# Antibody Fv against hot dog fold protein HP0420: interface mutations

## Target and site

The target is HP0420, a bacterial hot dog fold protein; the sequence below may be one domain of it. The binder is an antibody Fv, a heavy and a light variable domain. Residues are numbered sequentially along each chain shown, not by an antibody scheme.

Target sequence: MELNTHLNISTSLCGKVVKLAEGYAEVLLHTTNQMRADTQGLVHGGFVFGAADFAAMSAVNDPHVVLGSSTSKFLAPLRVSDVVLLKAKVVAEKGKKREVAVEAFVKDKLVFEGSFVTFVLDSHILGDNK

Starting Fv, heavy and light: VH: EVQLVESGGGLVQPGGSLRLSCAASEFNVEYYIISWVRQAPGKGLEWVSVIGRGGRTLYADSVKGRFTISRDNSKNTLYLQMNSLRAEDTGVYYCARQLLRGLGYWGQGTLVTVSS VL: DIQMTQSPSSLSASVGDRVTITCQASQDIDDKLNWYQQKPGKAPKLLIFDADLLLTGVPSRFSASGSGTDFTFTISSLQPEDIATYYCHQVLNNPWTFGQGTRLEIK

The two are predicted to dock like this:
Amino acid sequence: MELNTHLNISTSLCGKVVKLAEGYAEVLLHTTNQMRADTQGLVHGGFVFGAADFAAMSAVNDPHVVLGSSTSKFLAPLRVSDVVLLKAKVVAEKGKKREVAVEAFVKDKLVFEGSFVTFVLDSHILGDNK
Amino acid sequence: EVQLVESGGGLVQPGGSLRLSCAASEFNVEYYIISWVRQAPGKGLEWVSVIGRGGRTLYADSVKGRFTISRDNSKNTLYLQMNSLRAEDTGVYYCARQLLRGLGYWGQGTLVTVSS
Amino acid sequence: DIQMTQSPSSLSASVGDRVTITCQASQDIDDKLNWYQQKPGKAPKLLIFDADLLLTGVPSRFSASGSGTDFTFTISSLQPEDIATYYCHQVLNNPWTFGQGTRLEIK
């Protein structure tokens, strides 16, 4: 199965898809010094959120998927050099709307969970190019 | 796939005690919110107890002080210790794991009968 | 505690019929209401999340709507395998509370 969305995303900042199936994706994010919030090596939560969103978009895997809203729980801190595995599963839908559950793990410890409400549009949100 | 298997049900006299177990597979019980839900014969579903990720517990008023929810992370197993059992505690007991704000994964249940 | 009232408590219908079940909350719960199906002798199964979203794998004949205090669950064309008891479940506040159930049978 091929990835059909977010093909130009920064994999260094948002992670890389390592598993893809119908309604399911796994993303691997290696955290780096560029992501730290302080001198103790705490990773800013926005980076796990960004990787989680990418995993959710990858699970829907449509060229015109966009994020509408989300809820997130940050269950444990991340440190520079953590390897984060994000697992995304489409759990519910109505029409063009898809709700995706995302969980993130460091060495099998759950560190993040979120719900991502996505929409599959008829065309690109920025409009077609000529 | 995520699985939950309840055990430990049986026949017990009023005032007696029983411990139910819920063995989990394909997920670590430490990191999830898991509830006990019961169903009296011919009746609807009734929430009984929940244990959260940090070990915080909450109980229905009907069982508070008599029932204790706990878990053993090394065995990946949830427990419901039921003391001072009454006839109205009779029913099928399910463990259920949350999927977001819903009970997305359920065991098959174990029957508890409180009768003299 | 938030009380949930389902109507009707039981219902008989023919294959192919449209079936409607309602659920009323004792206070505003926004869209924080789920629907479960419990077939005889089986554990409940989550069908509908947040008032109107179908879980993956649930047949399209199932639908639901509502917000606030009034919610509706619909089967557009009843099938024999839909024999079950259906429960609404509010998930806004602890304790999460169930409706009393609606038993659905085929004539």

The site lies mostly on target strands. Charged side chains (K73, K89, E93, K94, K97, R98, E99, E103, K109, E113) are interspersed with small or greasy ones (V90, V91, A92, A101, L110).

In the starting model, heavy Y31 rests on target K109 and L110, and heavy Y32 hydrogen-bonds to E103. Heavy R53 forms a salt bridge with E113, while heavy L99 and L100 cover V91, E99 and A101. Light D52 pairs with K94, and light L53 lies over K97 and E99. The backbones of light L54 and T56 hydrogen-bond to those of E93 and V91, and the T56 side chain bonds to the backbone of V90.

Both the complexes and the verdicts on binding are computed, the latter from how well each predicted interface scores; nothing here is measured. Each round mutates the parent, the best design so far.

## Round 1: heavy L99W and L100S, light L53K and L54Y

Together, heavy L99W and L100S with light L53K and L54Y likely strongly disfavor complex formation, so the parent stays. The parent's leucines cover V91, E99 and A101 from the heavy chain and K97 and E99 from the light. With the mutations, the model finds no reliable placement for the new side chains. Serine and lysine put polar or charged groups where leucine offered a greasy surface, which may contribute, but four changes cannot be separated.

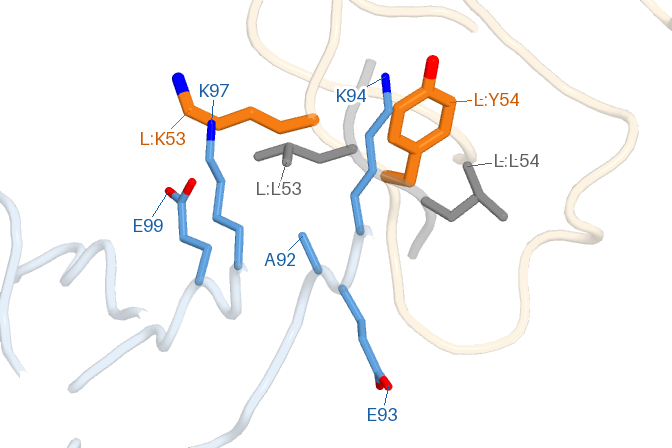
Light L53K and L54Y near target A92, E93, K94, K97 and E99; old side chains are gray, new ones orange and target residues blue. These views use one predicted model apiece and draw its polar contacts as dashes; the text follows the consensus of the predictions, so the two can differ.

## Round 2: light L54F and L55F

Predicted binding of the target after light L54F and L55F deteriorates sharply, and the parent is kept. L54 holds E93 through its backbone, and L55 only grazes V91 and A92. Neither phenylalanine is placed with confidence. Two larger aromatic side chains may be hard to accommodate here, though the model does not show which one matters.

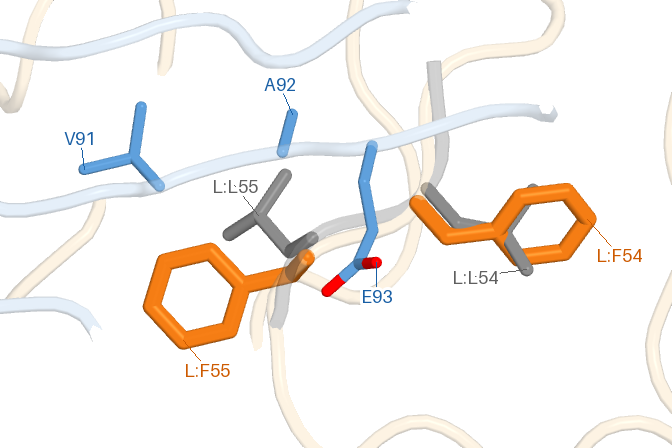
Light L54F and L55F beside target V91, A92 and E93.

## Round 3: heavy R97T and light L53A

Applied to this binder, heavy R97T with light L53A is predicted to be highly detrimental to binding the target; the parent is unchanged. R97 makes only slight contact with E103, whereas L53 covers K97 and E99. The mutated interface is not reliably resolved. Alanine has much less surface to offer than leucine, a possible reason, but the lost arginine charge could matter too.

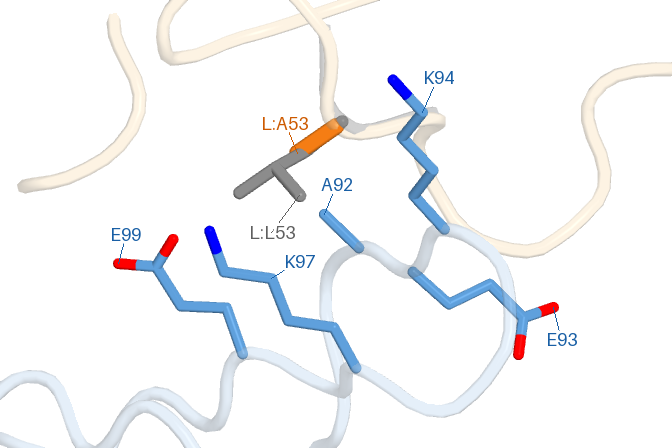
Light L53A, laid onto the earlier design's pose, near target A92, E93, K94, K97 and E99.

## Round 4: heavy G102A and light L55I

The model suggests that heavy G102A with light L55I leaves affinity for the target much higher than before, and this design becomes the parent. Residue 102 has no steady target contact before or after, and I55 grazes V91 and A92 just as leucine did. Nearby, light L53 now also reaches A92, and the T56 side chain adds a hydrogen bond to the backbone of V91. These gains may help, but they seem small for so large a predicted effect.

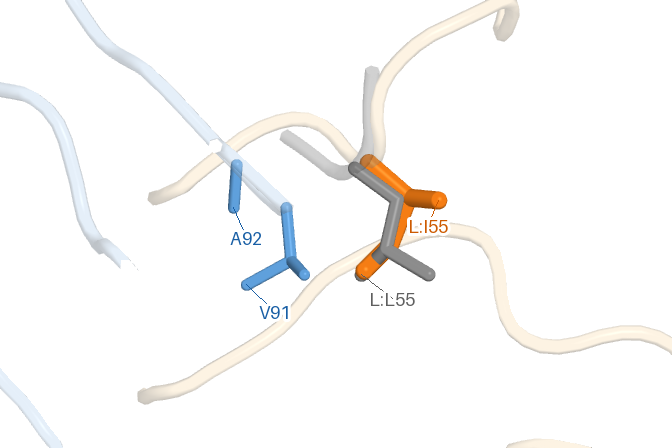
Light L55I beside target V91 and A92.

## Round 5: heavy Y31H and L100F, light I55V and T56S

Heavy Y31H and L100F with light I55V and T56S likely strongly disfavor complex formation, and the parent stays. H31 still covers K109 and L110, and V55 touches what I55 did. F100 keeps A101 and S115 but trades E99 for G114. S56 keeps its side-chain bond to the V90 backbone and loses the one to V91. That lost bond may contribute, yet the surviving contacts do not explain so large a drop.

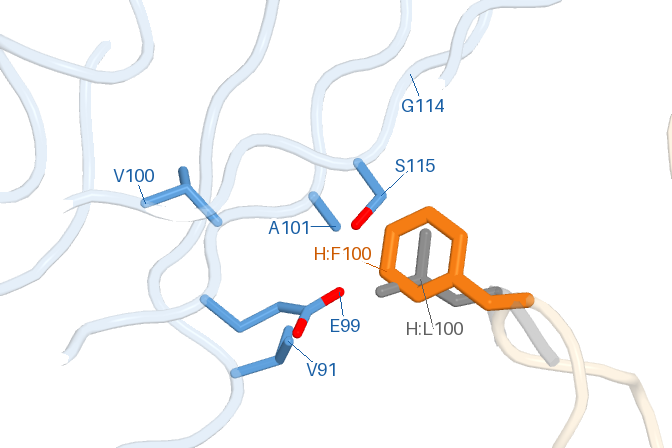
Heavy L100F near target V91, E99, V100, A101, G114 and S115.

## Round 6: heavy Y31D and light I55L

Predicted binding of the target after heavy Y31D and light I55L deteriorates, and the parent is retained. D31 gains a side-chain hydrogen bond to the L110 backbone but gives up K109. L55 still only brushes V91 and A92, while neighboring T56 loses its side-chain bond to the V91 backbone. That loss may outweigh the new bond at L110, though either mutation could be responsible.

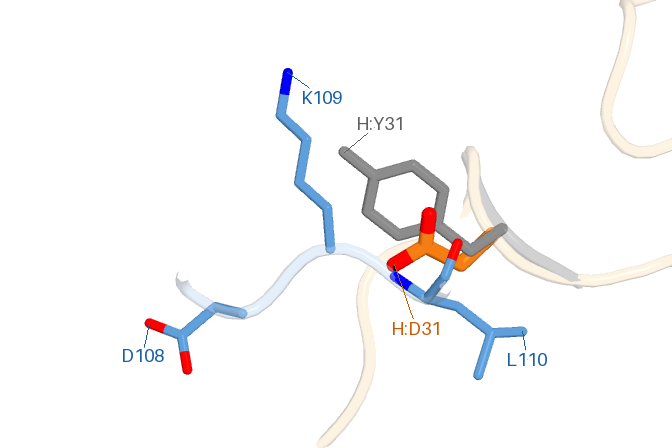
Heavy Y31D near target D108, K109 and L110.

## Round 7: heavy Y32I and L100I

Applied to this binder, heavy Y32I with L100I is predicted to be highly detrimental to binding the target, so the parent stands. Y32 hydrogen-bonds to E103, and L100 covers E99, A101 and S115; neither replacement settles into a trustworthy position. Isoleucine's side chain cannot hydrogen-bond to E103, a plausible cost, but the change at 100 is mixed in.

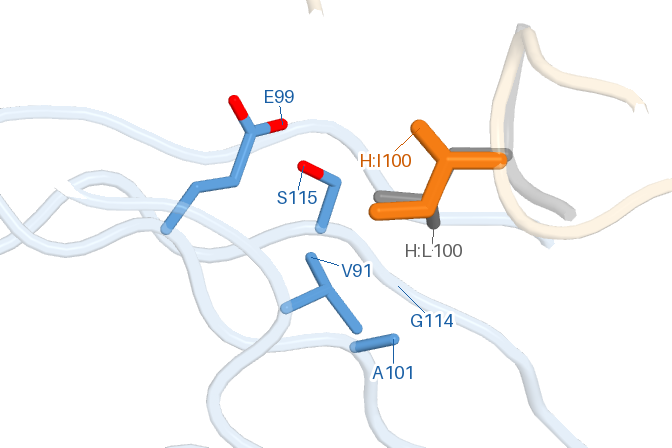
Heavy L100I near target V91, E99, A101, G114 and S115.

## Round 8: heavy L100V, light L53T, L54F and I55E

The model suggests that heavy L100V with light L53T, L54F and I55E leaves affinity for the target much lower than before, and the parent is unchanged. In the parent, L53 spans A92, E93, K94 and K97, and I55 skims V91 and A92. After mutation none of the four positions is confidently modelled. Glutamate brings a negative charge to a greasy patch, probably unfavorable, but its share of the loss is unknown.

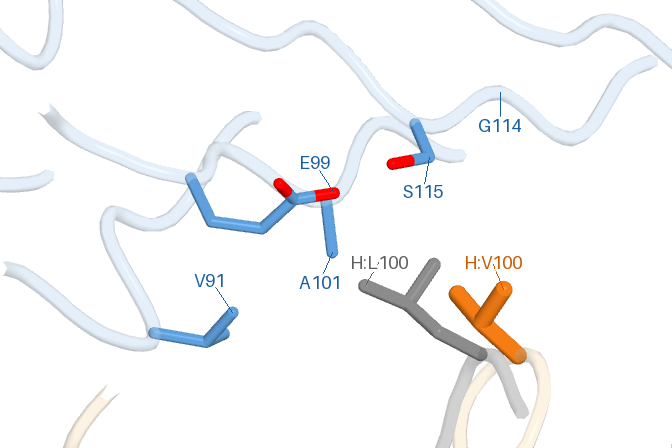
Heavy L100V, laid onto the earlier design's pose, near target V91, E99, A101, G114 and S115.

## Round 9: heavy Y31D, G54D and G104D, light L92R

Heavy Y31D, G54D and G104D with light L92R likely strongly disfavor complex formation, and the parent stays. D31 forms a salt bridge with K109 and bonds to the L110 backbone, and heavy E30 also pairs with K109. The other three new residues find no steady partner. Meanwhile heavy L99 leaves V91, heavy L100 leaves E99 and light L53 leaves A92. The added charge pairs apparently do not make up for this lost leucine contact.

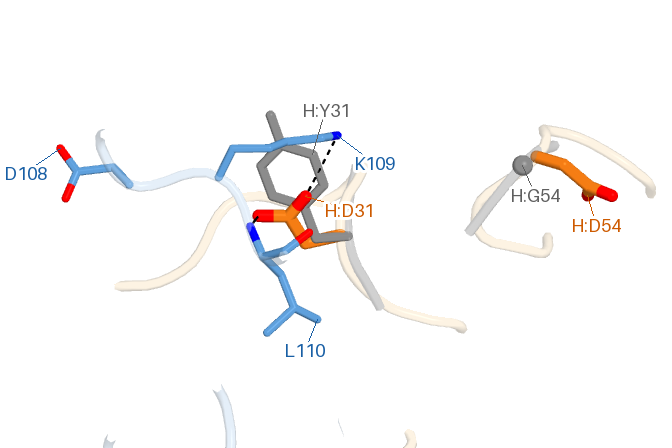
Heavy Y31D and G54D near target D108, K109 and L110.

## Round 10: heavy Y32W, Q98T and A102G, light I55L

Predicted binding of the target after heavy Y32W, Q98T and A102G with light I55L deteriorates sharply, leaving the parent in place. Y32 is the main contact affected, through E103; Q98 and A102 have no steady target contact, and I55 has only a slight one. The mutated interface cannot be read with confidence. Tryptophan is bulkier than tyrosine and lacks its hydroxyl, which may hurt, but A102G and I55L also undo earlier changes.

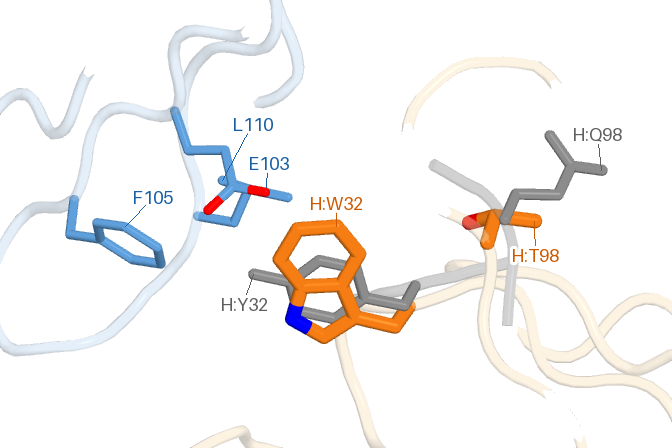
Heavy Y32W and Q98T near target E103, F105 and L110.

## Round 11: light L53M

Applied to this binder, light L53M is predicted to be beneficial for binding the target, and it is carried into the new parent. Leucine covers A92, E93, K94 and K97; methionine gives up K94 but reaches R98 and E99. Its longer, unbranched side chain probably allows the wider reach while staying apolar. As the only change, it can take the credit for the predicted gain.

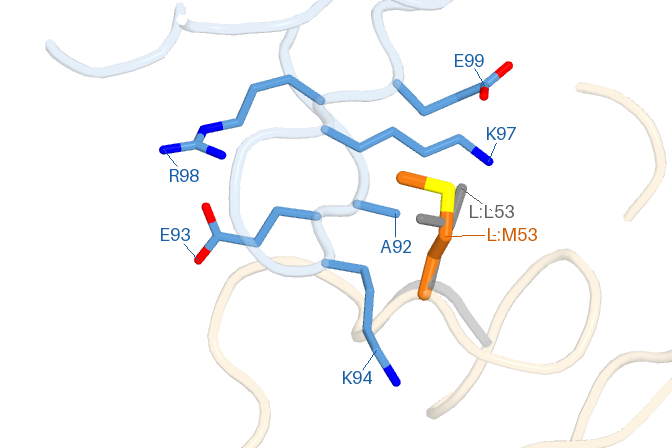
Light L53M near target A92, E93, K94, K97, R98 and E99.

## Round 12: heavy Y32I

The model suggests that heavy Y32I leaves affinity for the target lower than before, so the parent is kept. Y32 hydrogen-bonds to E103 and also covers L110; I32 has no steady target contact. Heavy R97 picks up a salt bridge with E103, apparently without making up the difference. With nothing else changed, the loss can be assigned to replacing tyrosine, probably because isoleucine cannot supply its polar contact.

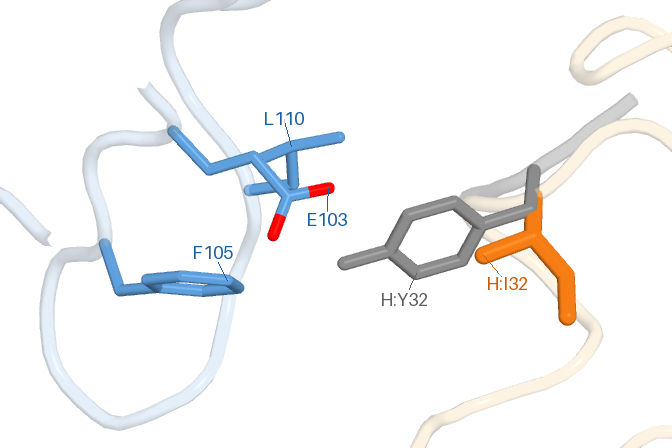
Heavy Y32I near target E103, F105 and L110.

## Round 13: heavy N28L, Y31N and G104Y, light K32R

Heavy N28L, Y31N and G104Y with light K32R likely favor complex formation, and the design becomes the parent. L28 now touches D108, and Y104 covers K89 and V91. N31 gives up K109 but bonds through its side chain to the backbones of D108 and L110. Light R32 makes no steady contact. Elsewhere, R97 pairs with E103, L99 shifts from V91 to A101, and Y32 loses L110. The added contacts may explain the gain, but it cannot be divided among the mutations.

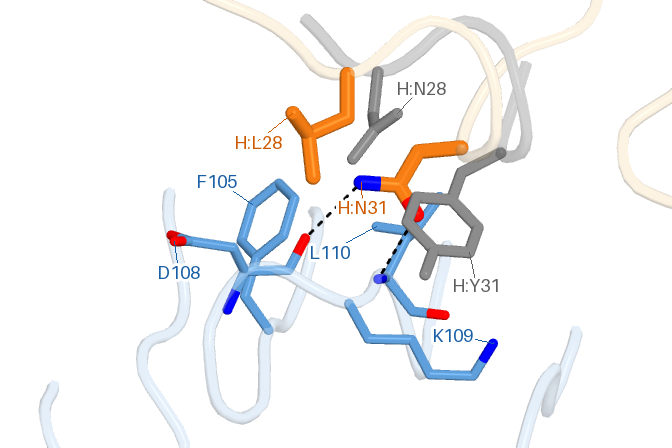
Heavy N28L and Y31N near target F105, D108, K109 and L110.

## Round 14: heavy L100G and Y104P, light L54R and T56L

Predicted binding of the target after heavy L100G and Y104P with light L54R and T56L deteriorates, and the parent stays. G100 and P104 lose the contacts that leucine and tyrosine made. R54 keeps its backbone bond to E93. L56 covers V90, A92 and E93, but loses the threonine side-chain bonds. The R97–E103 salt bridge goes too. Losing two large heavy-chain side chains is a likely factor, not an isolated one.

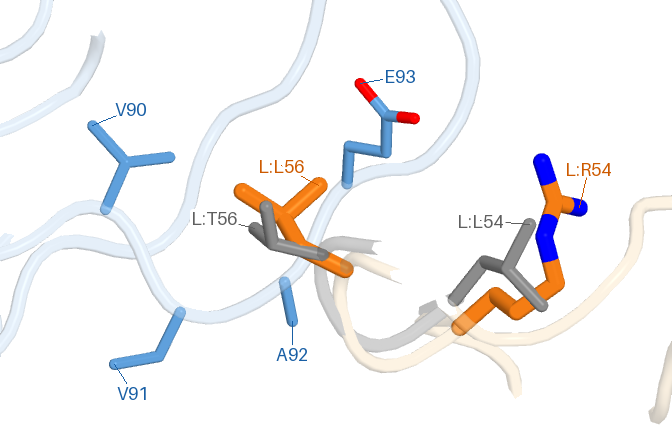
Light L54R and T56L near target V90, V91, A92 and E93.

## Round 15: heavy N31F and L100Y

Applied to this binder, heavy N31F with L100Y is predicted to be highly detrimental to binding the target; the parent is unchanged. F31 covers K109 and L110 but cannot make asparagine's side-chain hydrogen bonds, a possible cost. Y100 bonds to the backbones of G114 and S115 while losing E99. Y32 regains L110, and Y104 loses K89. The contacts are traded rather than simply lost, so they do not explain the size of the drop.

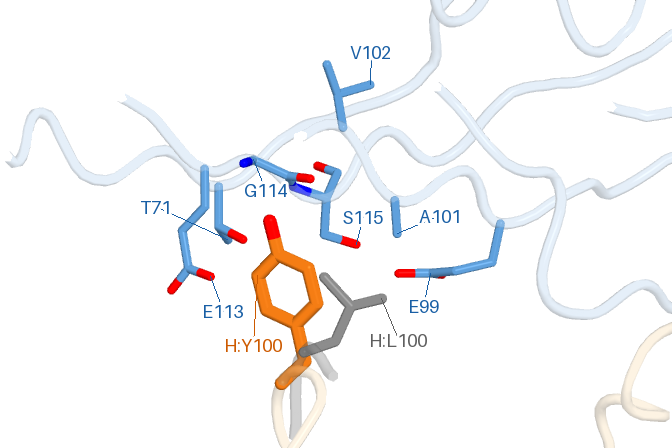
Heavy L100Y near target T71, E99, A101, V102, E113, G114 and S115.

## Round 16: heavy Y104F

The model suggests that heavy Y104F leaves affinity for the target about where it was, and the parent is retained. F104 still covers V91 but loses K89. Heavy L100 gains E113, while R97 loses its salt bridge with E103. The aromatic ring, present in both versions, probably matters more here than the hydroxyl.

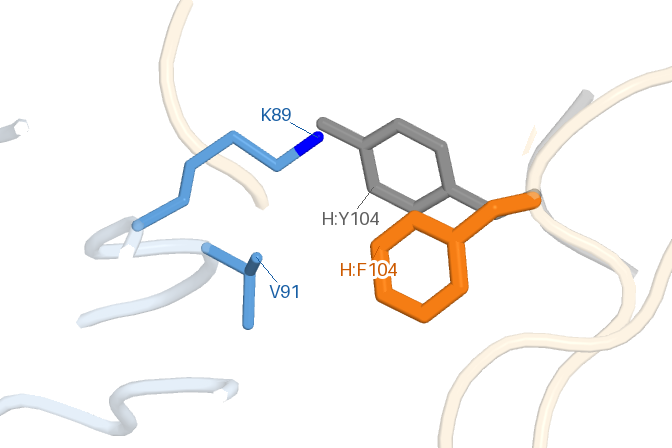
Heavy Y104F beside target K89 and V91.

## The resulting design

The best design overall is the Round 13 Fv. It differs from the start by heavy N28L, Y31N, G102A and G104Y and light K32R, L53M and L55I, and its predicted binding is far better than the starting design's.

Resulting Fv, heavy and light: VH: EVQLVESGGGLVQPGGSLRLSCAASEFLVENYIISWVRQAPGKGLEWVSVIGRGGRTLYADSVKGRFTISRDNSKNTLYLQMNSLRAEDTGVYYCARQLLRALYYWGQGTLVTVSS VL: DIQMTQSPSSLSASVGDRVTITCQASQDIDDRLNWYQQKPGKAPKLLIFDADMLITGVPSRFSASGSGTDFTFTISSLQPEDIATYYCHQVLNNPWTFGQGTRLEIK

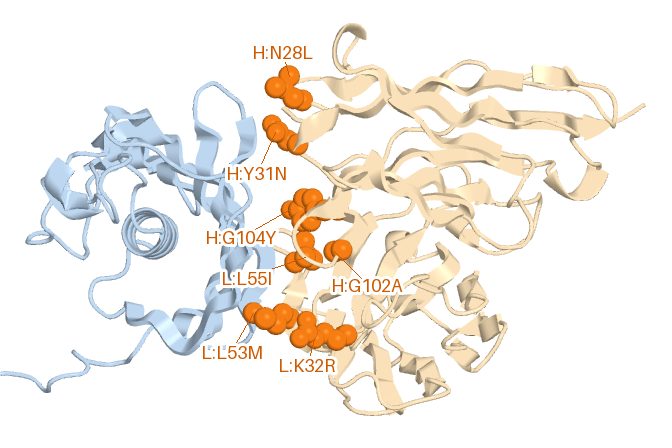
The whole complex, target pale blue and binder pale orange, with side chains that differ from the start as orange spheres.

## What this target wants from a binder

The predictions favor a light chain that runs its backbone along E93 and V91 through residues 54 and 56. Position 53 wants a long apolar side chain: methionine beats leucine on its own, while lysine, alanine and threonine appear only in losing combinations. T56 is worth keeping, since serine and leucine both forfeit side-chain bonding to V91. Isoleucine is the favored choice at 55, though no round tests it alone.

On the heavy chain, Y32 facing E103 has the clearest support, because Y32I alone is predicted to weaken binding. Leucine at 100 suits the surface around E99, A101 and S115; all six replacements lose, but always alongside other mutations. An aromatic residue at 104 fits V91, with tyrosine and phenylalanine about equal. At 31, asparagine belongs to the best design, but its own contribution is not isolated.

The salt bridges from heavy R53 to E113 and light D52 to K94 are sensible to keep, though neither is tested. What the predictions advise against is trading greasy contact for extra charge, or adding aromatic bulk at light 54 and 55.